The target is a cupin domain protein from Pseudomonadota, possibly one domain of a longer chain. The binder is a 112-residue nanobody, numbered sequentially along its chain rather than by an antibody scheme.

Target sequence: MRRIVTGHDRGKSVVMIDSPPSRSIGEDVGGLYEIWNTDGDPINSSDSSDKADIDIVLSPAKNGTKFRYFKINPTPDGVPPEILENLAAEAFKKIGAEHERVDTTKHPTMHKTKTIDYIILLEGDVTLLLDEDEVVLQPFDVVVQRGTNHAWINNGSEPALFIAVLIDANINE

Starting nanobody: EVQLVESGGGLVQAGGSLRLSCVASGISIKDHYVAWYRQPPGNERDWVATISNKMIKYADSVKGRFTVSRDNAKNTLYLQMNSLEPEDTATYYCWDMTAYIWGQGTLVTVSS

Here is the predicted structure of the unmutated complex.
């Protein structure tokens, strides 16, 4: 994973940052890999600070955005449901997102955020599970997640890779 | 490099005992859900046992005969297998369920 962040130096375009993600968390459970944040202030191109270099939480600041890679590990096969529930609870705790698991009736990893998300599947065999529907994804399929309760089900044998922008939003159900 | 390496498999007579070991390197397993699976010849992998800080669970077929344990200081998972039966013949795999990492397997053969 490599991020390139551009900016201005004396009115000329330059590279400000050429590095791996600024921070990551929960790599053993798949993980979040932070690229860039906005913090809800009016965006000013003269502000060259790396706002993704902060302690990671799943959701952006009020009126802010988060741009990240994330990985989803395959679901364990053939185990009692209570093990799957505990694995999901621990994974979401590791990424600071345990309270986003609001309604897990249909699947242990069901969660929602008060965001509009632009999401691209880059690698993997993934099903998007919703309360009433499911969608089998192909690599490079795009999802616009509008604060909806969902799970990413990795049907493969390797971690699935996504890239996403989370945009703070008012969600009315 | 992250890997799990099993050992302690072999040939044993029915009613006998074996202790399997699984050594993790490149990751810590102490806060993970770690498991044993087995694959009988010509069959799919079957779950055997899981251990974490919160629980220990066994498949019905091994309850009372097998004991899963771990040594966090050695970063090692164990499976004590007693009262072995020919039906326990399989390749035994160690699996980190949290990180989704498999070992290479160790063969156990139980002769009648």
């Amino acid at each position: 994973m490599r991020r390139i962040v551009t900016g201005h130096d004396r009115g000329k375009s330059v590279v400000m940052i050429d590095s791996p993600p600024s921070r990551s968390i929960g790599e053993d459970v798949g993980g979040l890999y932070e690229i860039w944040n906005t913090d809800g202030d009016p965006i000013n191109s003269s502000d060259s600070s790396d706002k993704a270099d902060i302690d990671i939480v799943l959701s952006p600041a009020k009126n802010g955005t988060k741009f990240r890679y994330f990985k989803i590990n395959p679901t364990p096969d053939g185990v009692p449901p209570e093990i799957l529930e505990n694995l999901a609870a621990e994974a979401f705790k590791k990424i600071g997102a345990e309270h986003e698991r609001v309604d897990t009736t249909k699947h242990p990893t069901m969660h929602k955020t008060k965001t509009i998300d632009y999401i691209i599947l880059l690698e993997g065999d993934v099903t998007l599970l919703l309360d009433e529907d499911e969608v089998v994804l192909q690599p490079f399929d795009v999802v616009v997640q509008r604060g909806t309760n969902h799970a990413w089900i990795n049907n493969g044998s390797e971690p699935a890779l996504f890239i996403a922008v989370l945009i703070d939003a008012n969600i009315n159900e | 490099e992250v890997q799990l390496v099993e050992s302690g498999g072999g040939l044993v007579q029915a009613g006998g005992s074996l202790r399997l070991s699984c050594v993790a390197s490149g990751i810590s397993i102490k806060d993970h859900y770690v498991a044993w699976y087995r694959q009988p010849p010509g069959n799919e992998r079957d779950w055997v046992a899981t251990i974490s800080n919160k629980m220990i669970k066994y498949a019905d077929s091994v309850k009372g005969r097998f004991t899963v344990s771990r040594d966090n200081a050695k970063n090692t998972l164990y499976l004590q297998m007693n009262s072995l039966e020919p039906e326990d013949t399989a390749t035994y795999y160690c699996w980190d369920m949290t990180a989704y990492i498999w070992g290479q397997g160790t063969l156990v053969t139980v002769s009648s």

The target site combines a helical face (E82, I83, N86, L87, E90, K94), the loop from N73 to P80, and the loop residues D28, V29 and S157. At the start, the nanobody's CDR2 meets the helix, CDR3 lies mainly along the loops, and CDR1 touches both. All structures and binding effects here are predictions; nothing has been measured.

## Round 1

T98→V + A99→G, both in CDR3, is strongly disfavored by the calculation relative to the starting design. T98 makes a backbone hydrogen bond to target N73, and A99 rests against target D28. The variant has no reliable pose, so its contacts cannot explain the result.

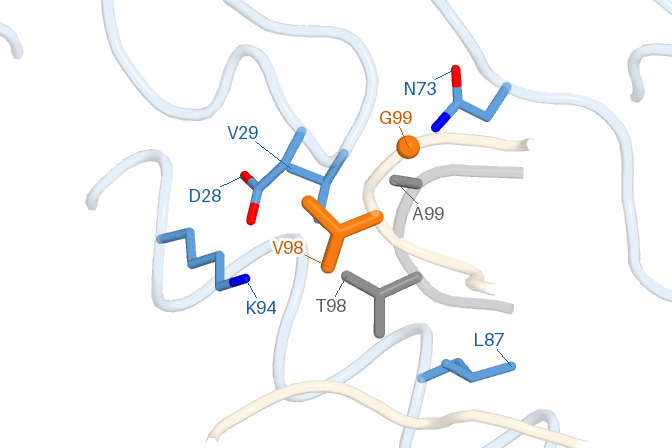
T98→V + A99→G overlaid on the earlier pose near target D28 and N73, with old side chains gray, new ones orange and target residues blue. In every panel, a dashed line is a polar contact in that particular model; the description keeps to bonds found in a majority of the models.

## Round 2

Y33→W + Y100→R is expected to reduce affinity sharply. Y33 in CDR1 lies on target N86 and L87, while Y100 in CDR3 covers target N73, P74 and S157. No dependable complex emerges. Arginine may be a poor substitute for a ring against proline, but the swaps cannot be separated.

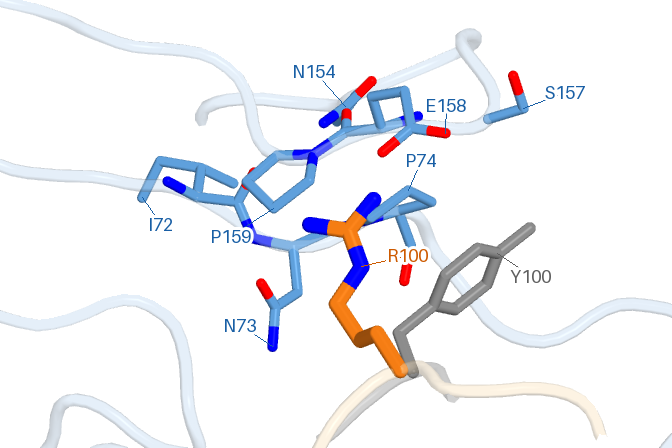
Y100→R overlaid on the earlier pose near target N73, P74 and S157.

## Round 3

H32→N + T98→N performs about as well in silico as the starting design, which stays. In CDR1, N32 gives up the histidine's hydrogen bond and packing with target D28. N98 loses the bond to target N73 and only grazes the surface. Binder Y33 gains a hydrogen bond to target N86, which may compensate.

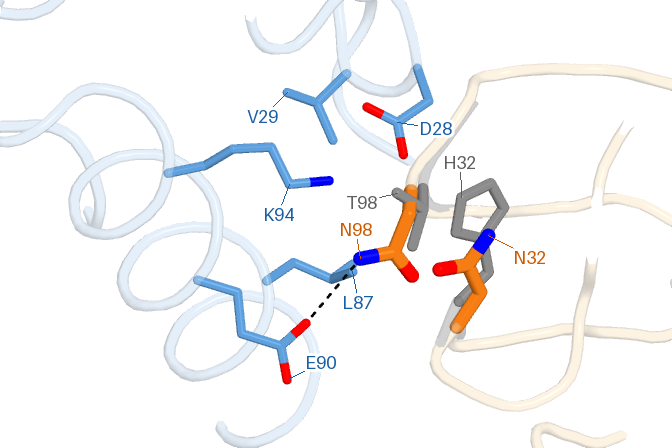
H32→N + T98→N near target D28, V29 and K94.

## Round 4

Y33→H + T98→I underperforms badly in silico. It puts a smaller, more polar ring where tyrosine meets target L87 and removes the hydroxyl of binder residue 98. The pose is too uncertain to show which matters.

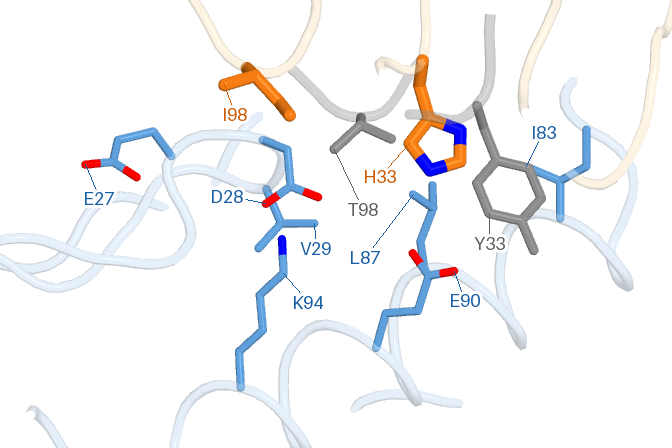
Y33→H + T98→I near target D28, L87 and E90.

## Round 5

The calculation disfavors A99→V + Y100→Q. V99 still touches target D28, but Q100 keeps only target N73, letting go of P74 and S157. Binder H32 also loses its bond to D28, and M97 its contact with target L87. Losing the broad ring against P74 is a plausible cost.

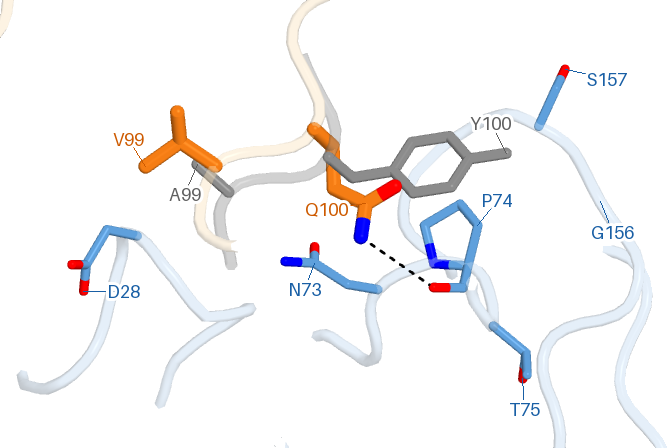
A99→V + Y100→Q near target D28, N73, P74 and S157.

## Round 6

With Y33→L + A99→M, affinity is expected to fall steeply. The ring on target N86 and L87 becomes a branched chain, and the small side chain by target D28 becomes a long one. Either could spoil the fit, but no trustworthy pose is available to check.

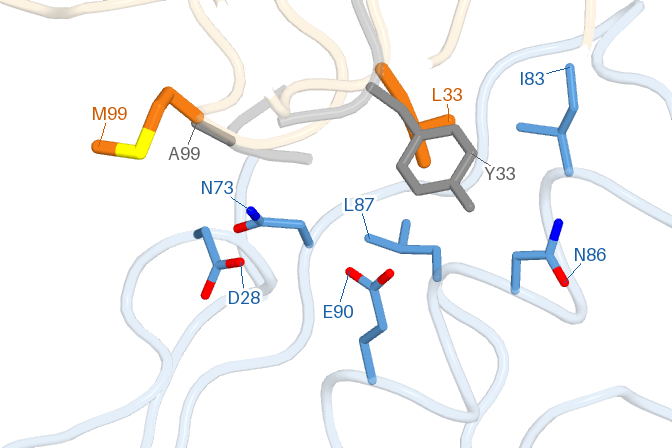
Y33→L + A99→M near target D28, N86 and L87.

## Round 7

Y33→N + A99→S is heavily disfavored by the calculation, so the starting design remains the best design so far. Asparagine offers target L87 much less nonpolar surface than tyrosine, while serine adds a hydroxyl near target D28. The variant cannot be placed with confidence, leaving the cause open.

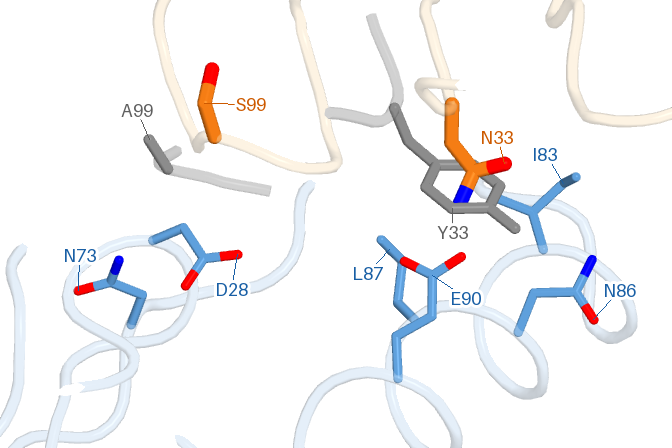
Y33→N + A99→S near target D28, N86 and L87.

## Round 8

K30→S + Y33→F, both in CDR1, is expected to enhance affinity greatly and becomes the best design so far. Neither lysine nor serine at 30 holds a steady contact. F33 keeps target N86 and L87 and also reaches E90. Binder D31 gains a salt bridge to target K94, though it also nears the like-charged D28. A ring without a hydroxyl may settle more easily on the helix, but S30 could contribute indirectly.

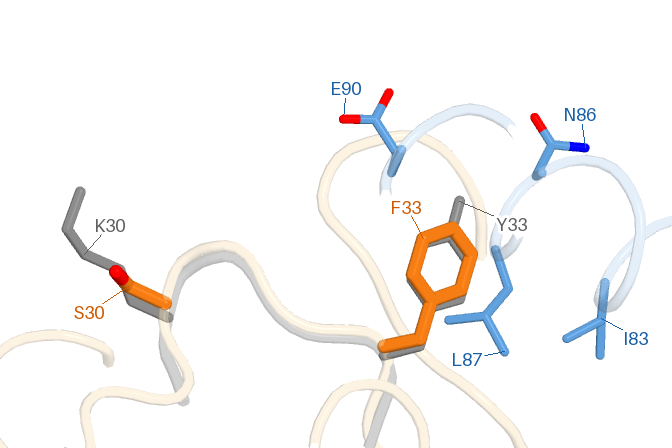
K30→S + Y33→F, with target I83, N86, L87 and E90 drawn.

## Round 9

W95→N + Y100→W, both in CDR3, outperforms the round 8 design in silico and is carried forward. N95 gives up the old tryptophan's contact with target P76. W100 takes up P76, spans target N73 and P74, and hydrogen-bonds to the backbone of S157. Binder D31 loses both of its charge interactions, and H32 its packing on target D28. The larger ring plausibly suits this proline-rich loop, although neither swap is tested alone.

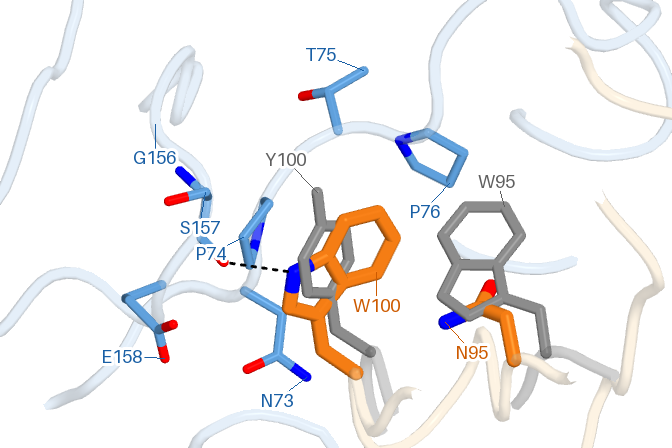
W95→N + Y100→W near target N73, P74, P76 and S157.

## Round 10

K54→T + M55→L in CDR2 is expected to leave affinity about unchanged, and the round 9 design stays. T54 loses the salt bridge to target E90 and only brushes N86. L55 retains target I83 and N86 but not E82. The salt bridge seems dispensable here, perhaps because water competes for its charges.

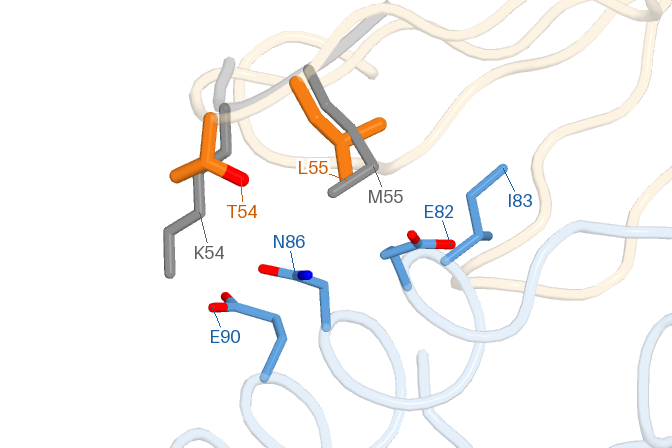
K54→T + M55→L near target E82, I83, N86 and E90.

## Round 11

T50→L + M97→I underperforms the best design so far in silico. L50 in CDR2 touches target I83, as threonine does. I97 in CDR3 keeps target P76 and L87 but loses I83, and new hydrogen bonds to the backbones of target D77 and D28 do not rescue the design. Flexible methionine may fill this nonpolar patch better, or leucine may crowd it.

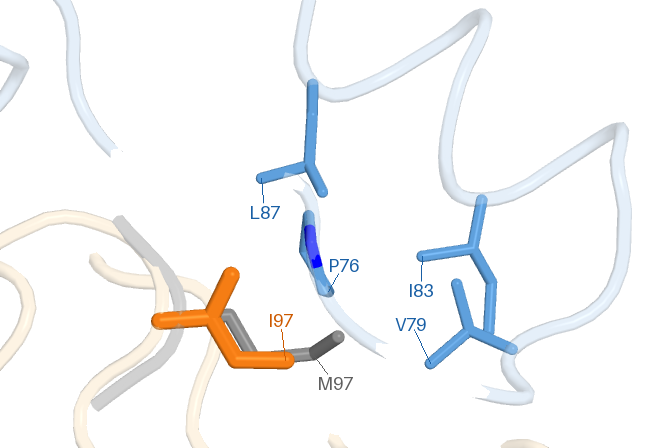
M97→I near target P76, V79, I83 and L87.

## Round 12

F33→Y + K57→P is disfavored by the calculation. The restored tyrosine keeps target N86 and L87, adding a hydrogen bond to N86 and contact with E90. P57 in CDR2 keeps target I83 but loses the salt bridge to E82. That loss, proline's backbone constraint or the returning hydroxyl could each be responsible.

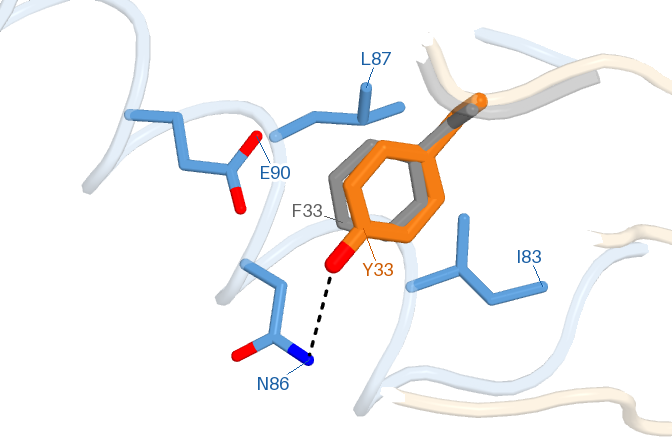
F33→Y near target N86, L87 and E90.

## Round 13

The calculation rates F33→W + A99→S about level with the best design so far, which is kept. W33 extends from target N86 and L87 to I83 and E90, hydrogen-bonding to E90. S99 sits against target D28, which alanine only skims. Meanwhile, binder H32 loses its bond to D28, and M55 loses target I83 and N86.

Both residues are tolerated here, which casts suspicion on R100 in round 2 and N33 in round 7, though the background has since changed.

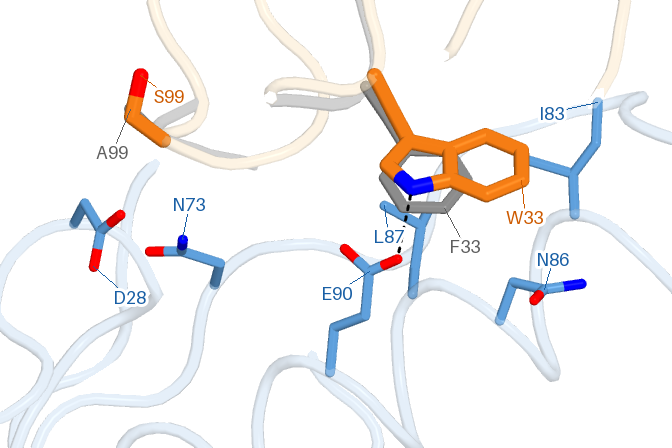
F33→W + A99→S near target D28, I83, L87 and E90.

## Round 14

D31→K + A99→V is expected to reduce affinity. In CDR1, D31 lightly touches target K94, whereas the like-charged K31 makes no lasting contact. V99 presses on target D28, and the hydrogen bonds from binder H32 to D28 and from T98 to target N73 disappear. As in round 5, valine may be nudging its neighbors out of place.

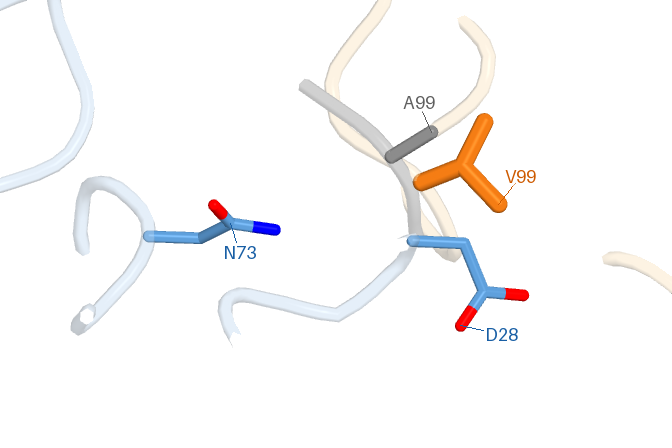
A99→V near target D28 and N73.

## Round 15

In silico, M55→I + T98→N underperforms. I55 keeps target I83 and N86 but loses E82. N98 retains the backbone bond to target N73 and adds contact with D28, while binder W100 slips off N73. Since L55 also loses E82 in round 10, and N98 is tolerated in round 3, the contacts give no clear explanation.

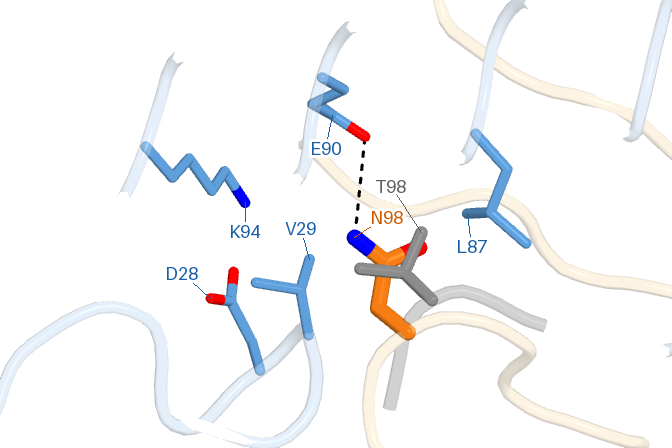
T98→N near target D28, V29 and L87.

## Round 16

The calculation disfavors H32→N + W100→Y. N32 loses the hydrogen bond to target D28. Y100 keeps target P74 and the bond to the S157 backbone, but covers neither N73 nor P76. Because N32 is tolerated in round 3, the smaller ring is the likelier cause, especially with binder W95 no longer there to cover P76.

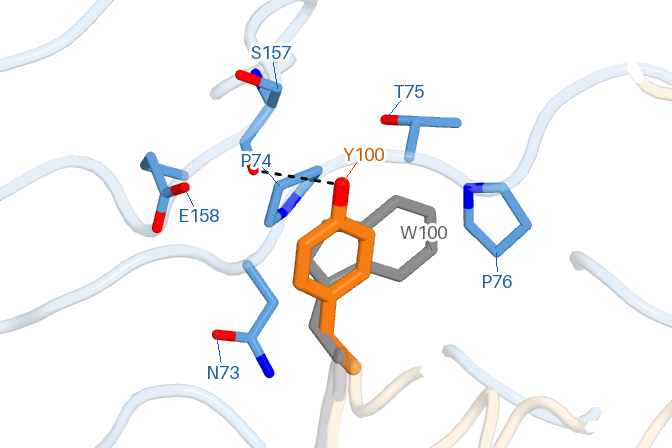
W100→Y near target N73, P74, P76 and S157.

## Round 17

F33→Y + A99→L is expected to reduce affinity substantially. Y33 stays on target N86 and L87 and again hydrogen-bonds to N86. L99 leans on target D28, and binder H32 loses its bond there. That bond is also lost without penalty in round 13, so leucine's bulk or the tyrosine hydroxyl may matter more.

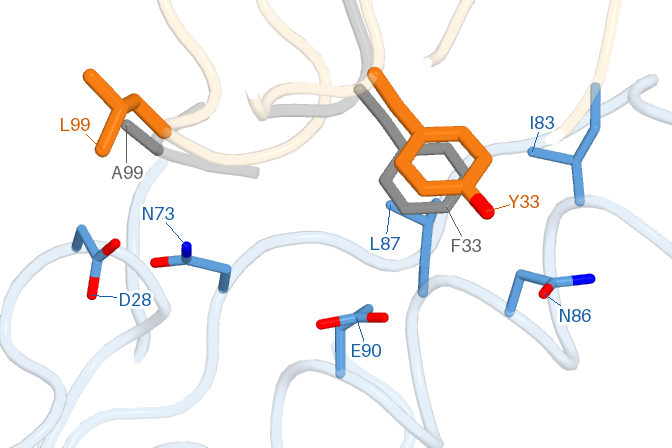
F33→Y + A99→L near target D28, N86 and L87.

## What this target wants

The best design overall comes from round 9 and carries K30→S + Y33→F + W95→N + Y100→W. It has a confidently modeled interface and far outperforms the starting design in silico.

Final nanobody: EVQLVESGGGLVQAGGSLRLSCVASGISISDHFVAWYRQPPGNERDWVATISNKMIKYADSVKGRFTVSRDNAKNTLYLQMNSLEPEDTATYYCNDMTAWIWGQGTLVTVSS

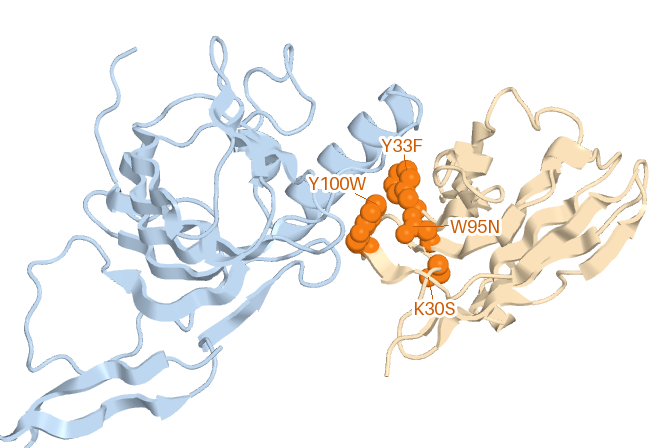
The final complex, with the target pale blue, the binder pale orange and the side chains that differ from the start as orange spheres.

The predictions favor a large aromatic ring at each of two binder positions. At 33, phenylalanine lies on target N86 and L87, with tryptophan a possible alternative. At 100, tryptophan covers target N73, P74 and P76 and bonds to the S157 backbone.

The rest of the modeled interface is largely nonpolar. Binder M97 bridges target P76, I83 and L87, framework W47 covers V79, P80 and I83, and binder T50 and M55 also meet I83. Polar support comes from binder K57 with target E82, H32 with D28, and the T98 backbone with N73. The salt bridge from binder K54 to target E90 appears less important.

The predictions also favor a small residue, alanine or serine, at binder position 99. Glycine or anything larger there appears only in disfavored designs, as do histidine, leucine or asparagine at 33 and arginine or glutamine at 100. The same holds for leucine at 50, proline at 57 and isoleucine at 97. Every swap is made in a pair, so these preferences remain inferences.